Student: What surface does this nanobody cover on its target, the arsenical resistance operon repressor from Actinomycetes?

Target: MSEDVTIATRQRRTKAPGDADCGTDPLCCVPLGDAGFTEADAERVANVLKAMGDPARVRVLALIRGALSGEVCVGELVEPLGLSQPTVSHHLRVMTEAGLLRRERRGSWAWYSINADRLAEIRTLLA

Starting nanobody: EVQLVESGGGVVQPGRSLRLSCAASGFTISKYDMHWVRQAPGKGLEWIGNIDSGGRTGYNPSLKSLVTISRDDSTNTLYLQMNSLRAEDTAIYYCARDFDDSGSGGEGYLDFDYWGKGTLVTVSS

Structure prediction before any mutation:
Amino acid sequence: MSEDVTIATRQRRTKAPGDADCGTDPLCCVPLGDAGFTEADAERVANVLKAMGDPARVRVLALIRGALSGEVCVGELVEPLGLSQPTVSHHLRVMTEAGLLRRERRGSWAWYSINADRLAEIRTLLA
Amino acid sequence: EVQLVESGGGVVQPGRSLRLSCAASGFTISKYDMHWVRQAPGKGLEWIGNIDSGGRTGYNPSLKSLVTISRDDSTNTLYLQMNSLRAEDTAIYYCARDFDDSGSGGEGYLDFDYWGKGTLVTVSS
């Protein structure tokens, strides 16, 4: 598949006189247009990235992705991580509050899975 | 910020009694099911008991005659009274808050929202 075939010339706005205070400076920047990415969008994405920014929490993601069902209980993480259950619970809470994980209680057990929508948002921003 | 801080642990002789405290901040303790859990060296977690928002208590059957859970709503503090301590009661003792979207976990439920850092109790003859 060739990217070059699909690339079209971007529409340019003609620079109007006085649009920027760019007297004689040929290197003057012009304001960017609205990109459609709001401050709220930025905050939501940043919260997910902060929750990912810990070695133990990256390992939690890897373990959940490796699970056959795509979800885990807290007890299944204790041994592979080599951490106490209170510490694992702390990490899971941070990740869930940030929207990176979903938690679902089924009877006496809670099950954790990756929130694919939030990862898709990050992938789109970075791709 | 939700915090749970256990205190009252230490070294005690067998047969003695000990009361542990769990000071809660950032939430009202009487609005949640609160639990005590312990972990002996080299062992898994063991649920001790709970006190629900209505003040009703439940206990691990193997510990029921030896422990009492209470709380003081005016100081936002949870208590664990332990009597007739034995060497096998040596453990790290945790208080924990149940999730606000769940019912009581009861015996065997060990997935909690917030945990304290624990307080070590050593029963040594």

Tutor: It covers a helical patch bearing the target's Val74, Gln85, Pro86, Ser89 and Arg93, and neighboring strands bearing Arg103, Arg105, Trp109 and Tyr112. Most contacts come from the binder's third variable loop, CDR3. Numbering is sequential along each chain. The structures are models, so every effect on binding is a prediction, not a measurement.

Student: What happens on mutating the binder's aspartate 111 to threonine and phenylalanine 112 to serine?

Tutor: Asp111 rests against the target's Val74 and hydrogen-bonds to its Tyr112, while Phe112 grazes target Ser89. The pair is expected to hurt. No reliable binding arrangement emerges, and the two effects cannot be separated.

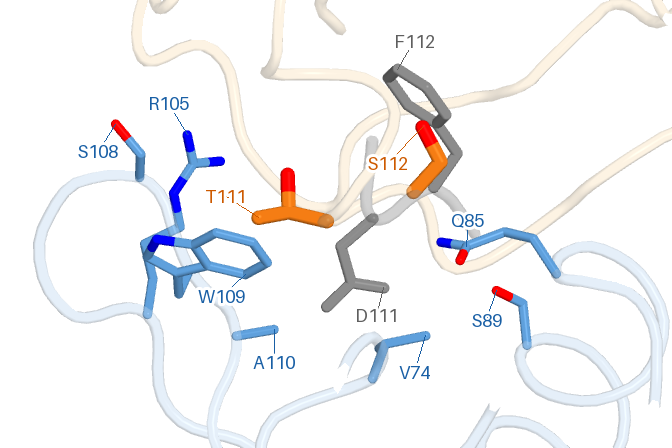
Aspartate 111 to threonine and phenylalanine 112 to serine, with old side chains gray, new ones orange and target residues, including Val74 and Ser89, blue. These views use one predicted model apiece and draw its polar contacts as dashes; the discussion ignores those that don't recur across predictions.

Student: And binder aspartate 98 to arginine?

Tutor: Asp98 forms a salt bridge with target Arg105. The mutation is computed to be unfavorable, and the mutant cannot be placed with confidence. Reversing the charge probably turns attraction into repulsion.

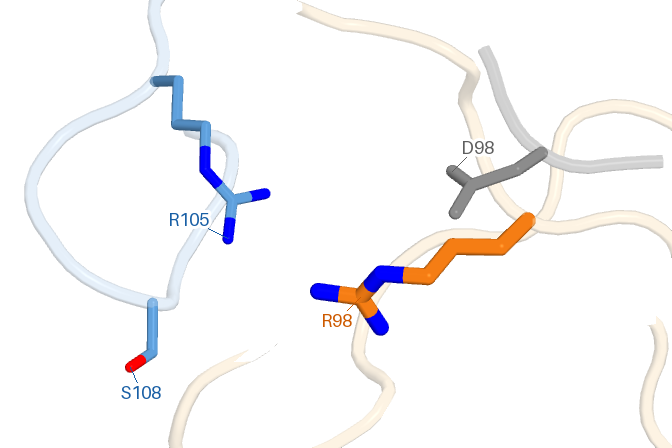
Aspartate 98 to arginine, near target Arg105 and Ser108.

Student: What about binder tyrosine 109 to asparagine?

Tutor: Tyr109 lies against the target's Arg105, Ser108 and Trp109. This mutation is expected to help greatly, and it is carried forward in the best design so far. Asn109 still touches target Trp109, hydrogen-bonds through its own backbone to target Gln85, and bonds to the backbone of target Ala110. Binder Asp111 gains a salt bridge to target Arg103 and contact with Ala110, although binder Gly103 loses its backbone bond to target Arg105. The smaller, polar side chain may let the loop settle closer to the strands.

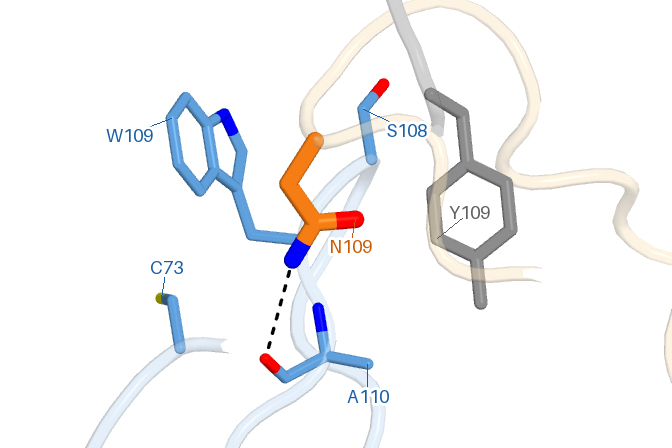
Tyrosine 109 to asparagine, with the old binder laid onto the new pose, near target Ser108, Trp109 and Ala110.

Student: On that background, how does binder aspartate 111 to glutamate fare?

Tutor: Asp111 now nestles against the target's Val74, Ala110 and Tyr112, bonding to that tyrosine and pairing with Arg103. Glutamate is computed to be strongly unfavorable, leaving no trustworthy model of the complex. The charge is unchanged, so the extra length probably fits poorly.

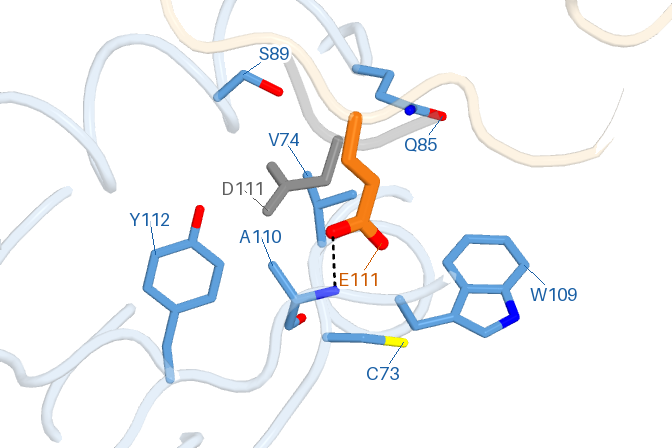
Aspartate 111 to glutamate, near target Val74, Ala110 and Tyr112.

Student: What of the binder's phenylalanine 99 to leucine with glycine 105 to serine?

Tutor: Phe99 leans on target Arg103, and Gly105 just brushes target Arg105. Together the mutations are expected to hurt badly. Leu99 still touches Arg103, while Ser105 has no lasting contact. A flat ring may suit the arginine better, or the loop may need glycine's flexibility; the contacts do not settle it.

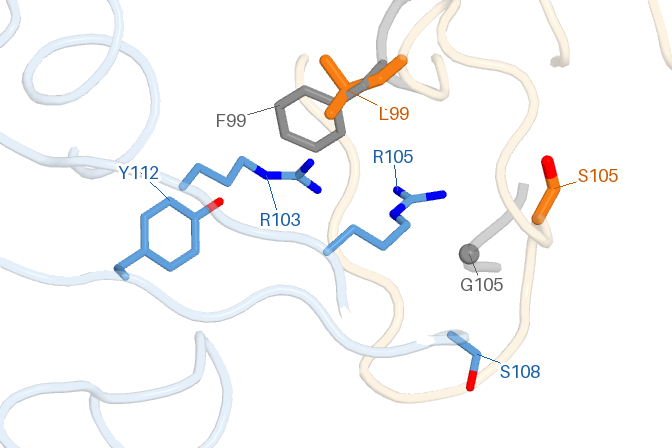
Phenylalanine 99 to leucine and glycine 105 to serine, near target Arg103 and Arg105.

Student: And binder glycine 108 to aspartate?

Tutor: Gly108 lightly touches the target's Ser108 and Trp109. The computed effect is unfavorable. Asp108 only grazes Trp109, and binder Asn109 gives up its contacts with target Gln85, Trp109 and Ala110 for a bond to the backbone of Ser108. Adding a side chain seems to displace its neighbor.

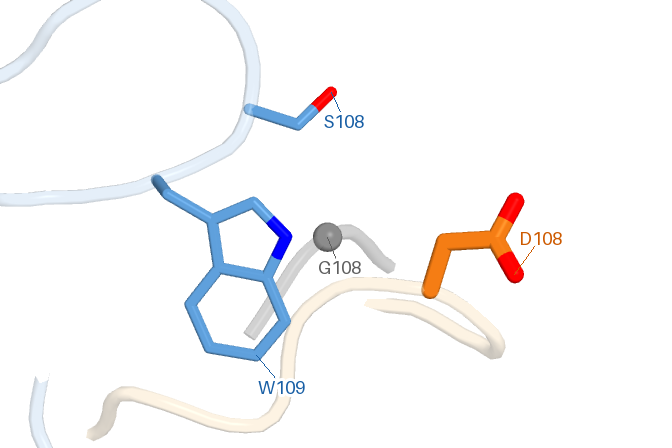
Glycine 108 to aspartate, near target Ser108 and Trp109.

Student: What about the binder's phenylalanine 99 to tyrosine with glycine 103 to proline?

Tutor: Phe99 rests on target Arg103, and Gly103 scarcely reaches target Arg105. This pair is expected to help, and both join Asn109 in the best design so far. Tyr99 keeps the arginine contact and adds a hydrogen bond to target Tyr112, while Pro103 makes no persistent contact. Binder Asn109 trades its backbone bond to target Gln85 for one with the backbone of target Ser108. The new hydroxyl may contribute, as may a stiffer loop, but neither mutation is tested alone.

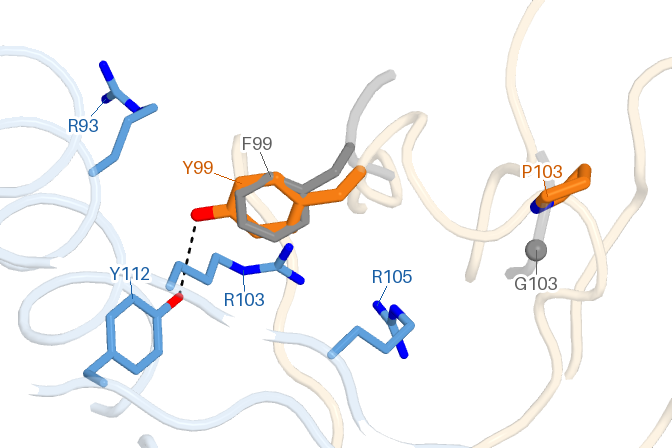
Phenylalanine 99 to tyrosine and glycine 103 to proline, near target Arg103, Arg105 and Tyr112.

Student: From there, what does binder aspartate 101 to asparagine do?

Tutor: Asp101 forms salt bridges with the target's Arg103 and Arg105 and lies against the latter. The mutation is computed to be unfavorable. Asn101 holds no steady contact, and binder Asn109 loses its bond to target Ser108. Since the side chains are similar in size, the missing charge is the likely cause.

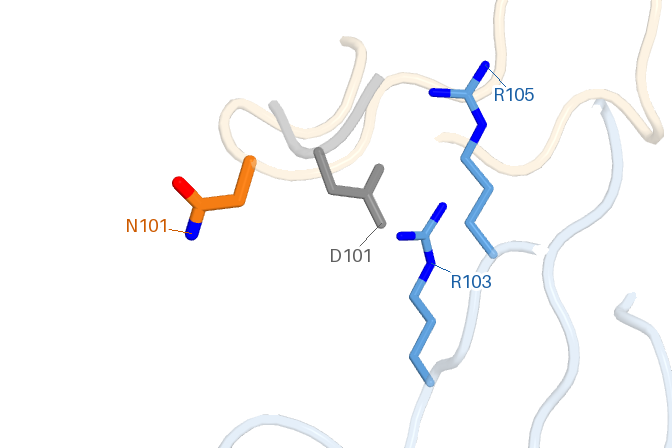
Aspartate 101 to asparagine, near target Arg103 and Arg105.

Student: How about the binder's phenylalanine 112 to serine with tyrosine 114 to glutamine?

Tutor: Phe112 skims target Ser89, while Tyr114 presses against target Arg93 and hydrogen-bonds to it. These mutations are expected to hurt severely, and no dependable pose results. Removing both rings may cost the loop internal support as well as its hold on the helix.

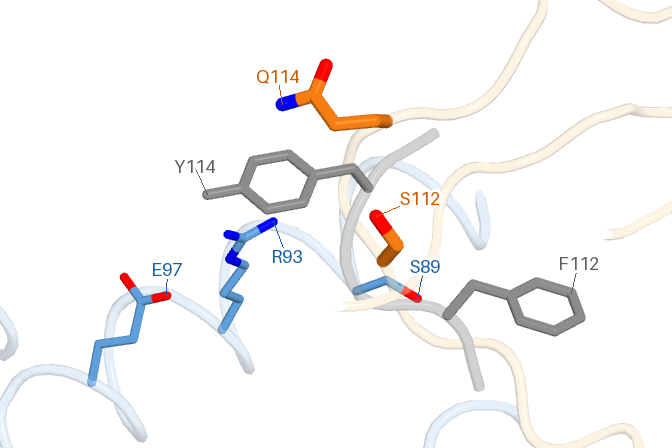
Phenylalanine 112 to serine and tyrosine 114 to glutamine, near target Ser89 and Arg93.

Student: And binder tyrosine 99 to aspartate?

Tutor: Tyr99 lies on the target's Arg103 and bonds to its Tyr112. Aspartate is computed to be highly unfavorable. Asp99 does form a salt bridge with Arg103, binder Asp100 pairs with target Arg105, and binder Asn109 regains its bond to target Gln85. But binder Asp101 loses both arginines. The added acid apparently reshuffles existing pairings while sacrificing the ring and its hydrogen bond.

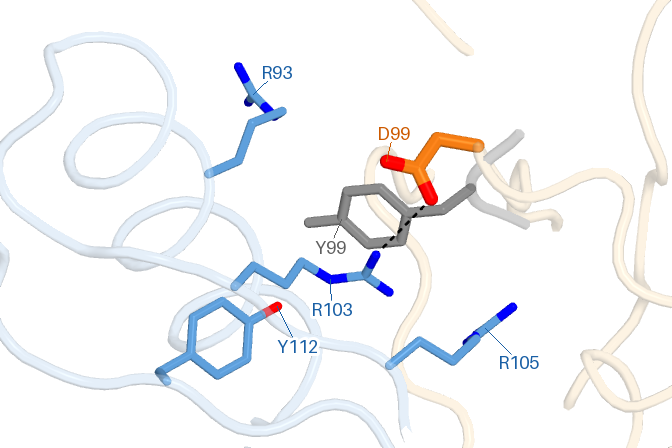
Tyrosine 99 to aspartate, near target Arg103, Arg105 and Tyr112.

Student: What does binder phenylalanine 112 to leucine do?

Tutor: Phe112 makes only glancing contact with target Ser89. The mutation is expected to hurt a great deal. Leu112 grazes the same serine, but binder Asp101 stops lying against target Arg105, and binder Asn109 loses its bond to target Ser108. These indirect losses suggest that the ring supports the loop's shape.

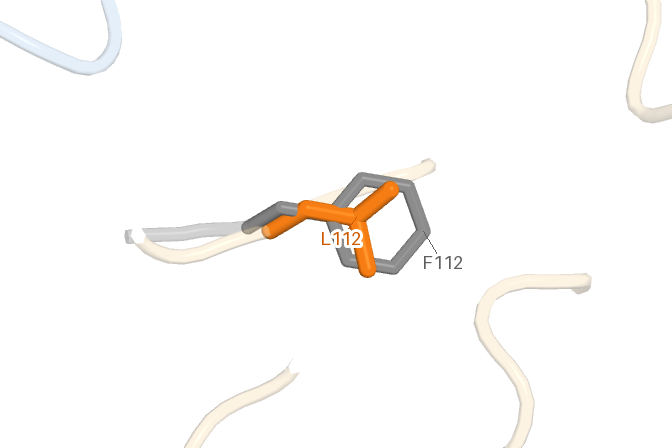
Phenylalanine 112 to leucine, with no target residue close enough to be drawn.

Student: And binder aspartate 111 to phenylalanine?

Tutor: Asp111 sits among the target's Val74, Ala110 and Tyr112 and pairs with its Arg103. The computed effect is very unfavorable, with no credible placement of the binder. A bulky, nonpolar ring cannot supply the salt bridge or hydrogen bond, and probably crowds the site.

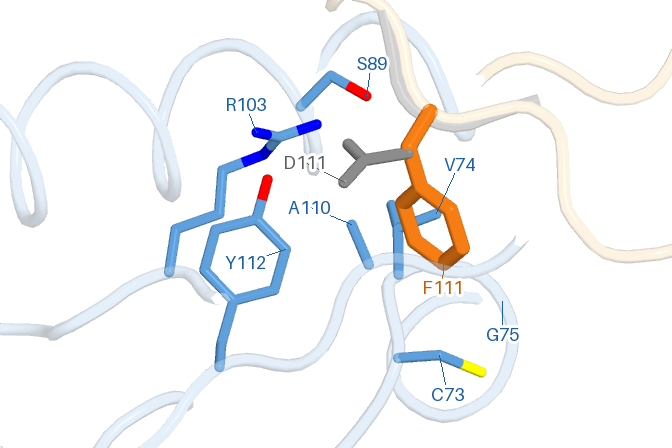
Aspartate 111 to phenylalanine, laid onto the earlier design's pose, near target Val74, Arg103 and Tyr112.

Student: What about binder glycine 108 to threonine?

Tutor: Gly108 now just brushes target Ser108. Threonine is expected to hurt. It finds no stable contact, and the binder's Asp98, Asn109 and Asp111 lose their links to target Arg105, Ser108 and Ala110, respectively. As with aspartate here, the loop may need a bend that glycine makes more easily.

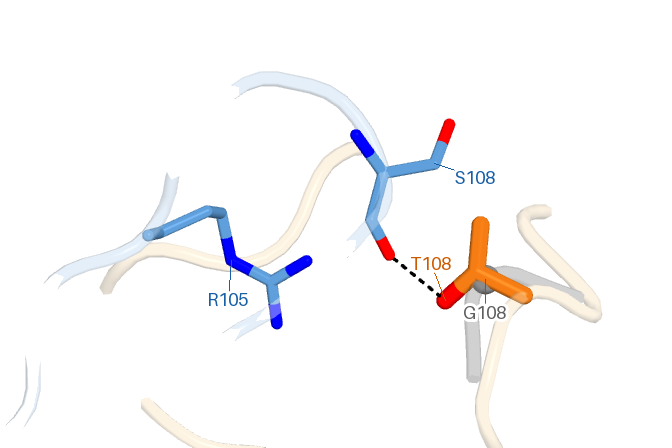
Glycine 108 to threonine, near target Arg105 and Ser108.

Student: How do the binder's leucine 110 to isoleucine and aspartate 111 to glutamate fare together?

Tutor: Leu110 bonds through its backbone to target Gln85, and Asp111 engages the target's Val74, Arg103, Ala110 and Tyr112. The combination is computed to be strongly unfavorable, and its pose is uncertain. Glutamate alone carries a large predicted penalty, so it could explain this without isoleucine.

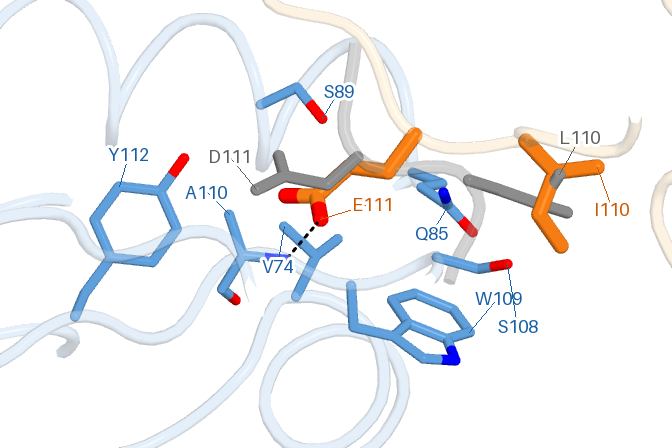
Leucine 110 to isoleucine and aspartate 111 to glutamate, near target Val74, Gln85 and Tyr112.

Student: And the binder's aspartate 101 to tryptophan with aspartate 111 to phenylalanine?

Tutor: Both aspartates pair with target Arg103, and Asp101 also pairs with target Arg105. Replacing them is expected to hurt greatly. No convincing complex emerges, plausibly because large neutral rings replace acids facing a positive surface.

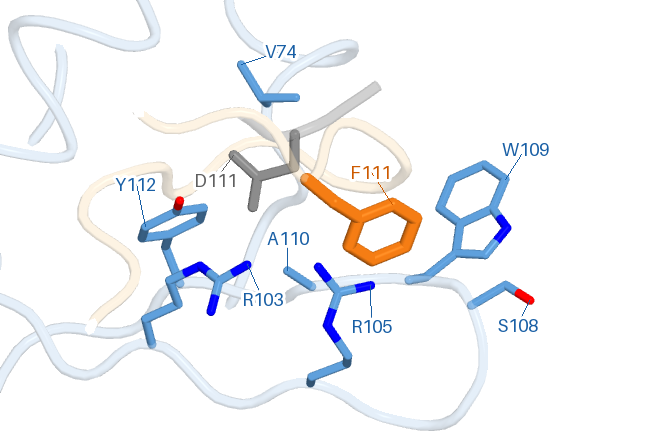
Aspartate 111 to phenylalanine in this mutant, laid onto the earlier design's pose, near target Arg103, Arg105 and Tyr112.

Student: What of the binder's tyrosine 99 to tryptophan with phenylalanine 112 to asparagine?

Tutor: Tyr99 contacts the target's Arg103 and Tyr112, while Phe112 skims its Ser89. This pair is computed to be very unfavorable, and the binder has no reliable position. Tryptophan may be too large, or losing Phe112 may be enough, as the leucine mutant there suggests.

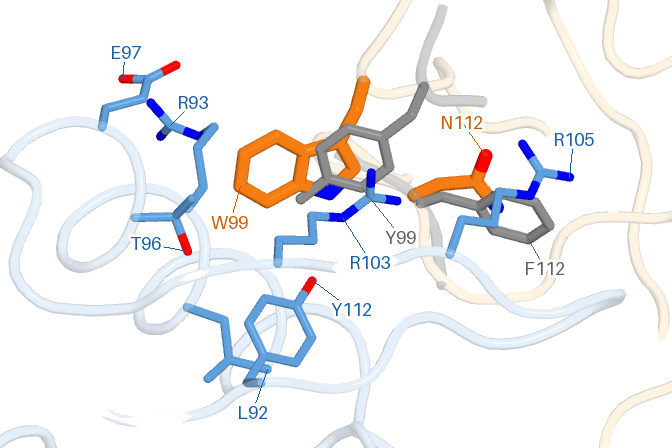
Tyrosine 99 to tryptophan and phenylalanine 112 to asparagine, near target Arg93, Arg103 and Tyr112.

Student: And the binder's aspartate 98 to lysine with tyrosine 114 to aspartate?

Tutor: Asp98 pairs with target Arg105, and Tyr114 lies against and bonds to target Arg93. The mutations are expected to hurt badly, leaving the pose unresolved. Lysine probably repels Arg105, and aspartate lacks tyrosine's reach and broad face, but their shares are unknown.

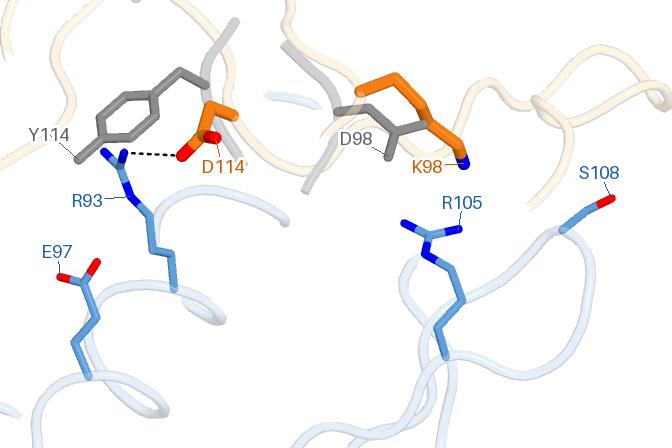
Aspartate 98 to lysine and tyrosine 114 to aspartate, near target Arg93 and Arg105.

Student: Which design comes out best overall?

Tutor: The one combining tyrosine 109 to asparagine, phenylalanine 99 to tyrosine and glycine 103 to proline. It is computed to be far more favorable than the start, with moderate confidence in its modeled interface.

Final nanobody: EVQLVESGGGVVQPGRSLRLSCAASGFTISKYDMHWVRQAPGKGLEWIGNIDSGGRTGYNPSLKSLVTISRDDSTNTLYLQMNSLRAEDTAIYYCARDYDDSPSGGEGNLDFDYWGKGTLVTVSS

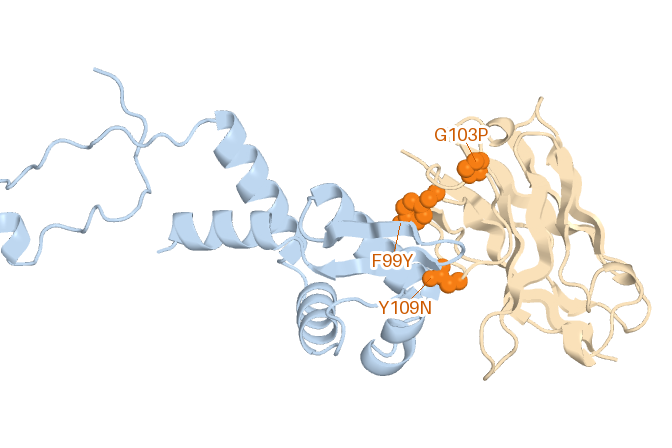
The final complex, with the target pale blue, the binder pale orange and side chains that differ from the start as orange spheres.

Student: So what does this target want from a binder?

Tutor: The predictions favor aspartates at binder positions 98, 101 and 111, facing the target's Arg103 and Arg105; at 111, even glutamate appears too long. They favor asparagine over tyrosine at 109, beside the strands, and a ring at 99, where tyrosine also reaches target Tyr112.

On the helical side, binder Tyr114 and the backbone of Asp113 hold target Arg93, and the backbone of binder Leu110 holds target Gln85. The binder's framework residues Leu45, Tyr94 and Trp115 cover the target's Gln85, Pro86 and Ser89, though no mutant tests them.

The predictions also favor keeping the binder's Gly108 and Phe112, which hardly touch the target but probably shape the loop. They argue against neutralizing or reversing the binder's interface acids, adding bulk at 111, or trading the ring at 99 for another acid.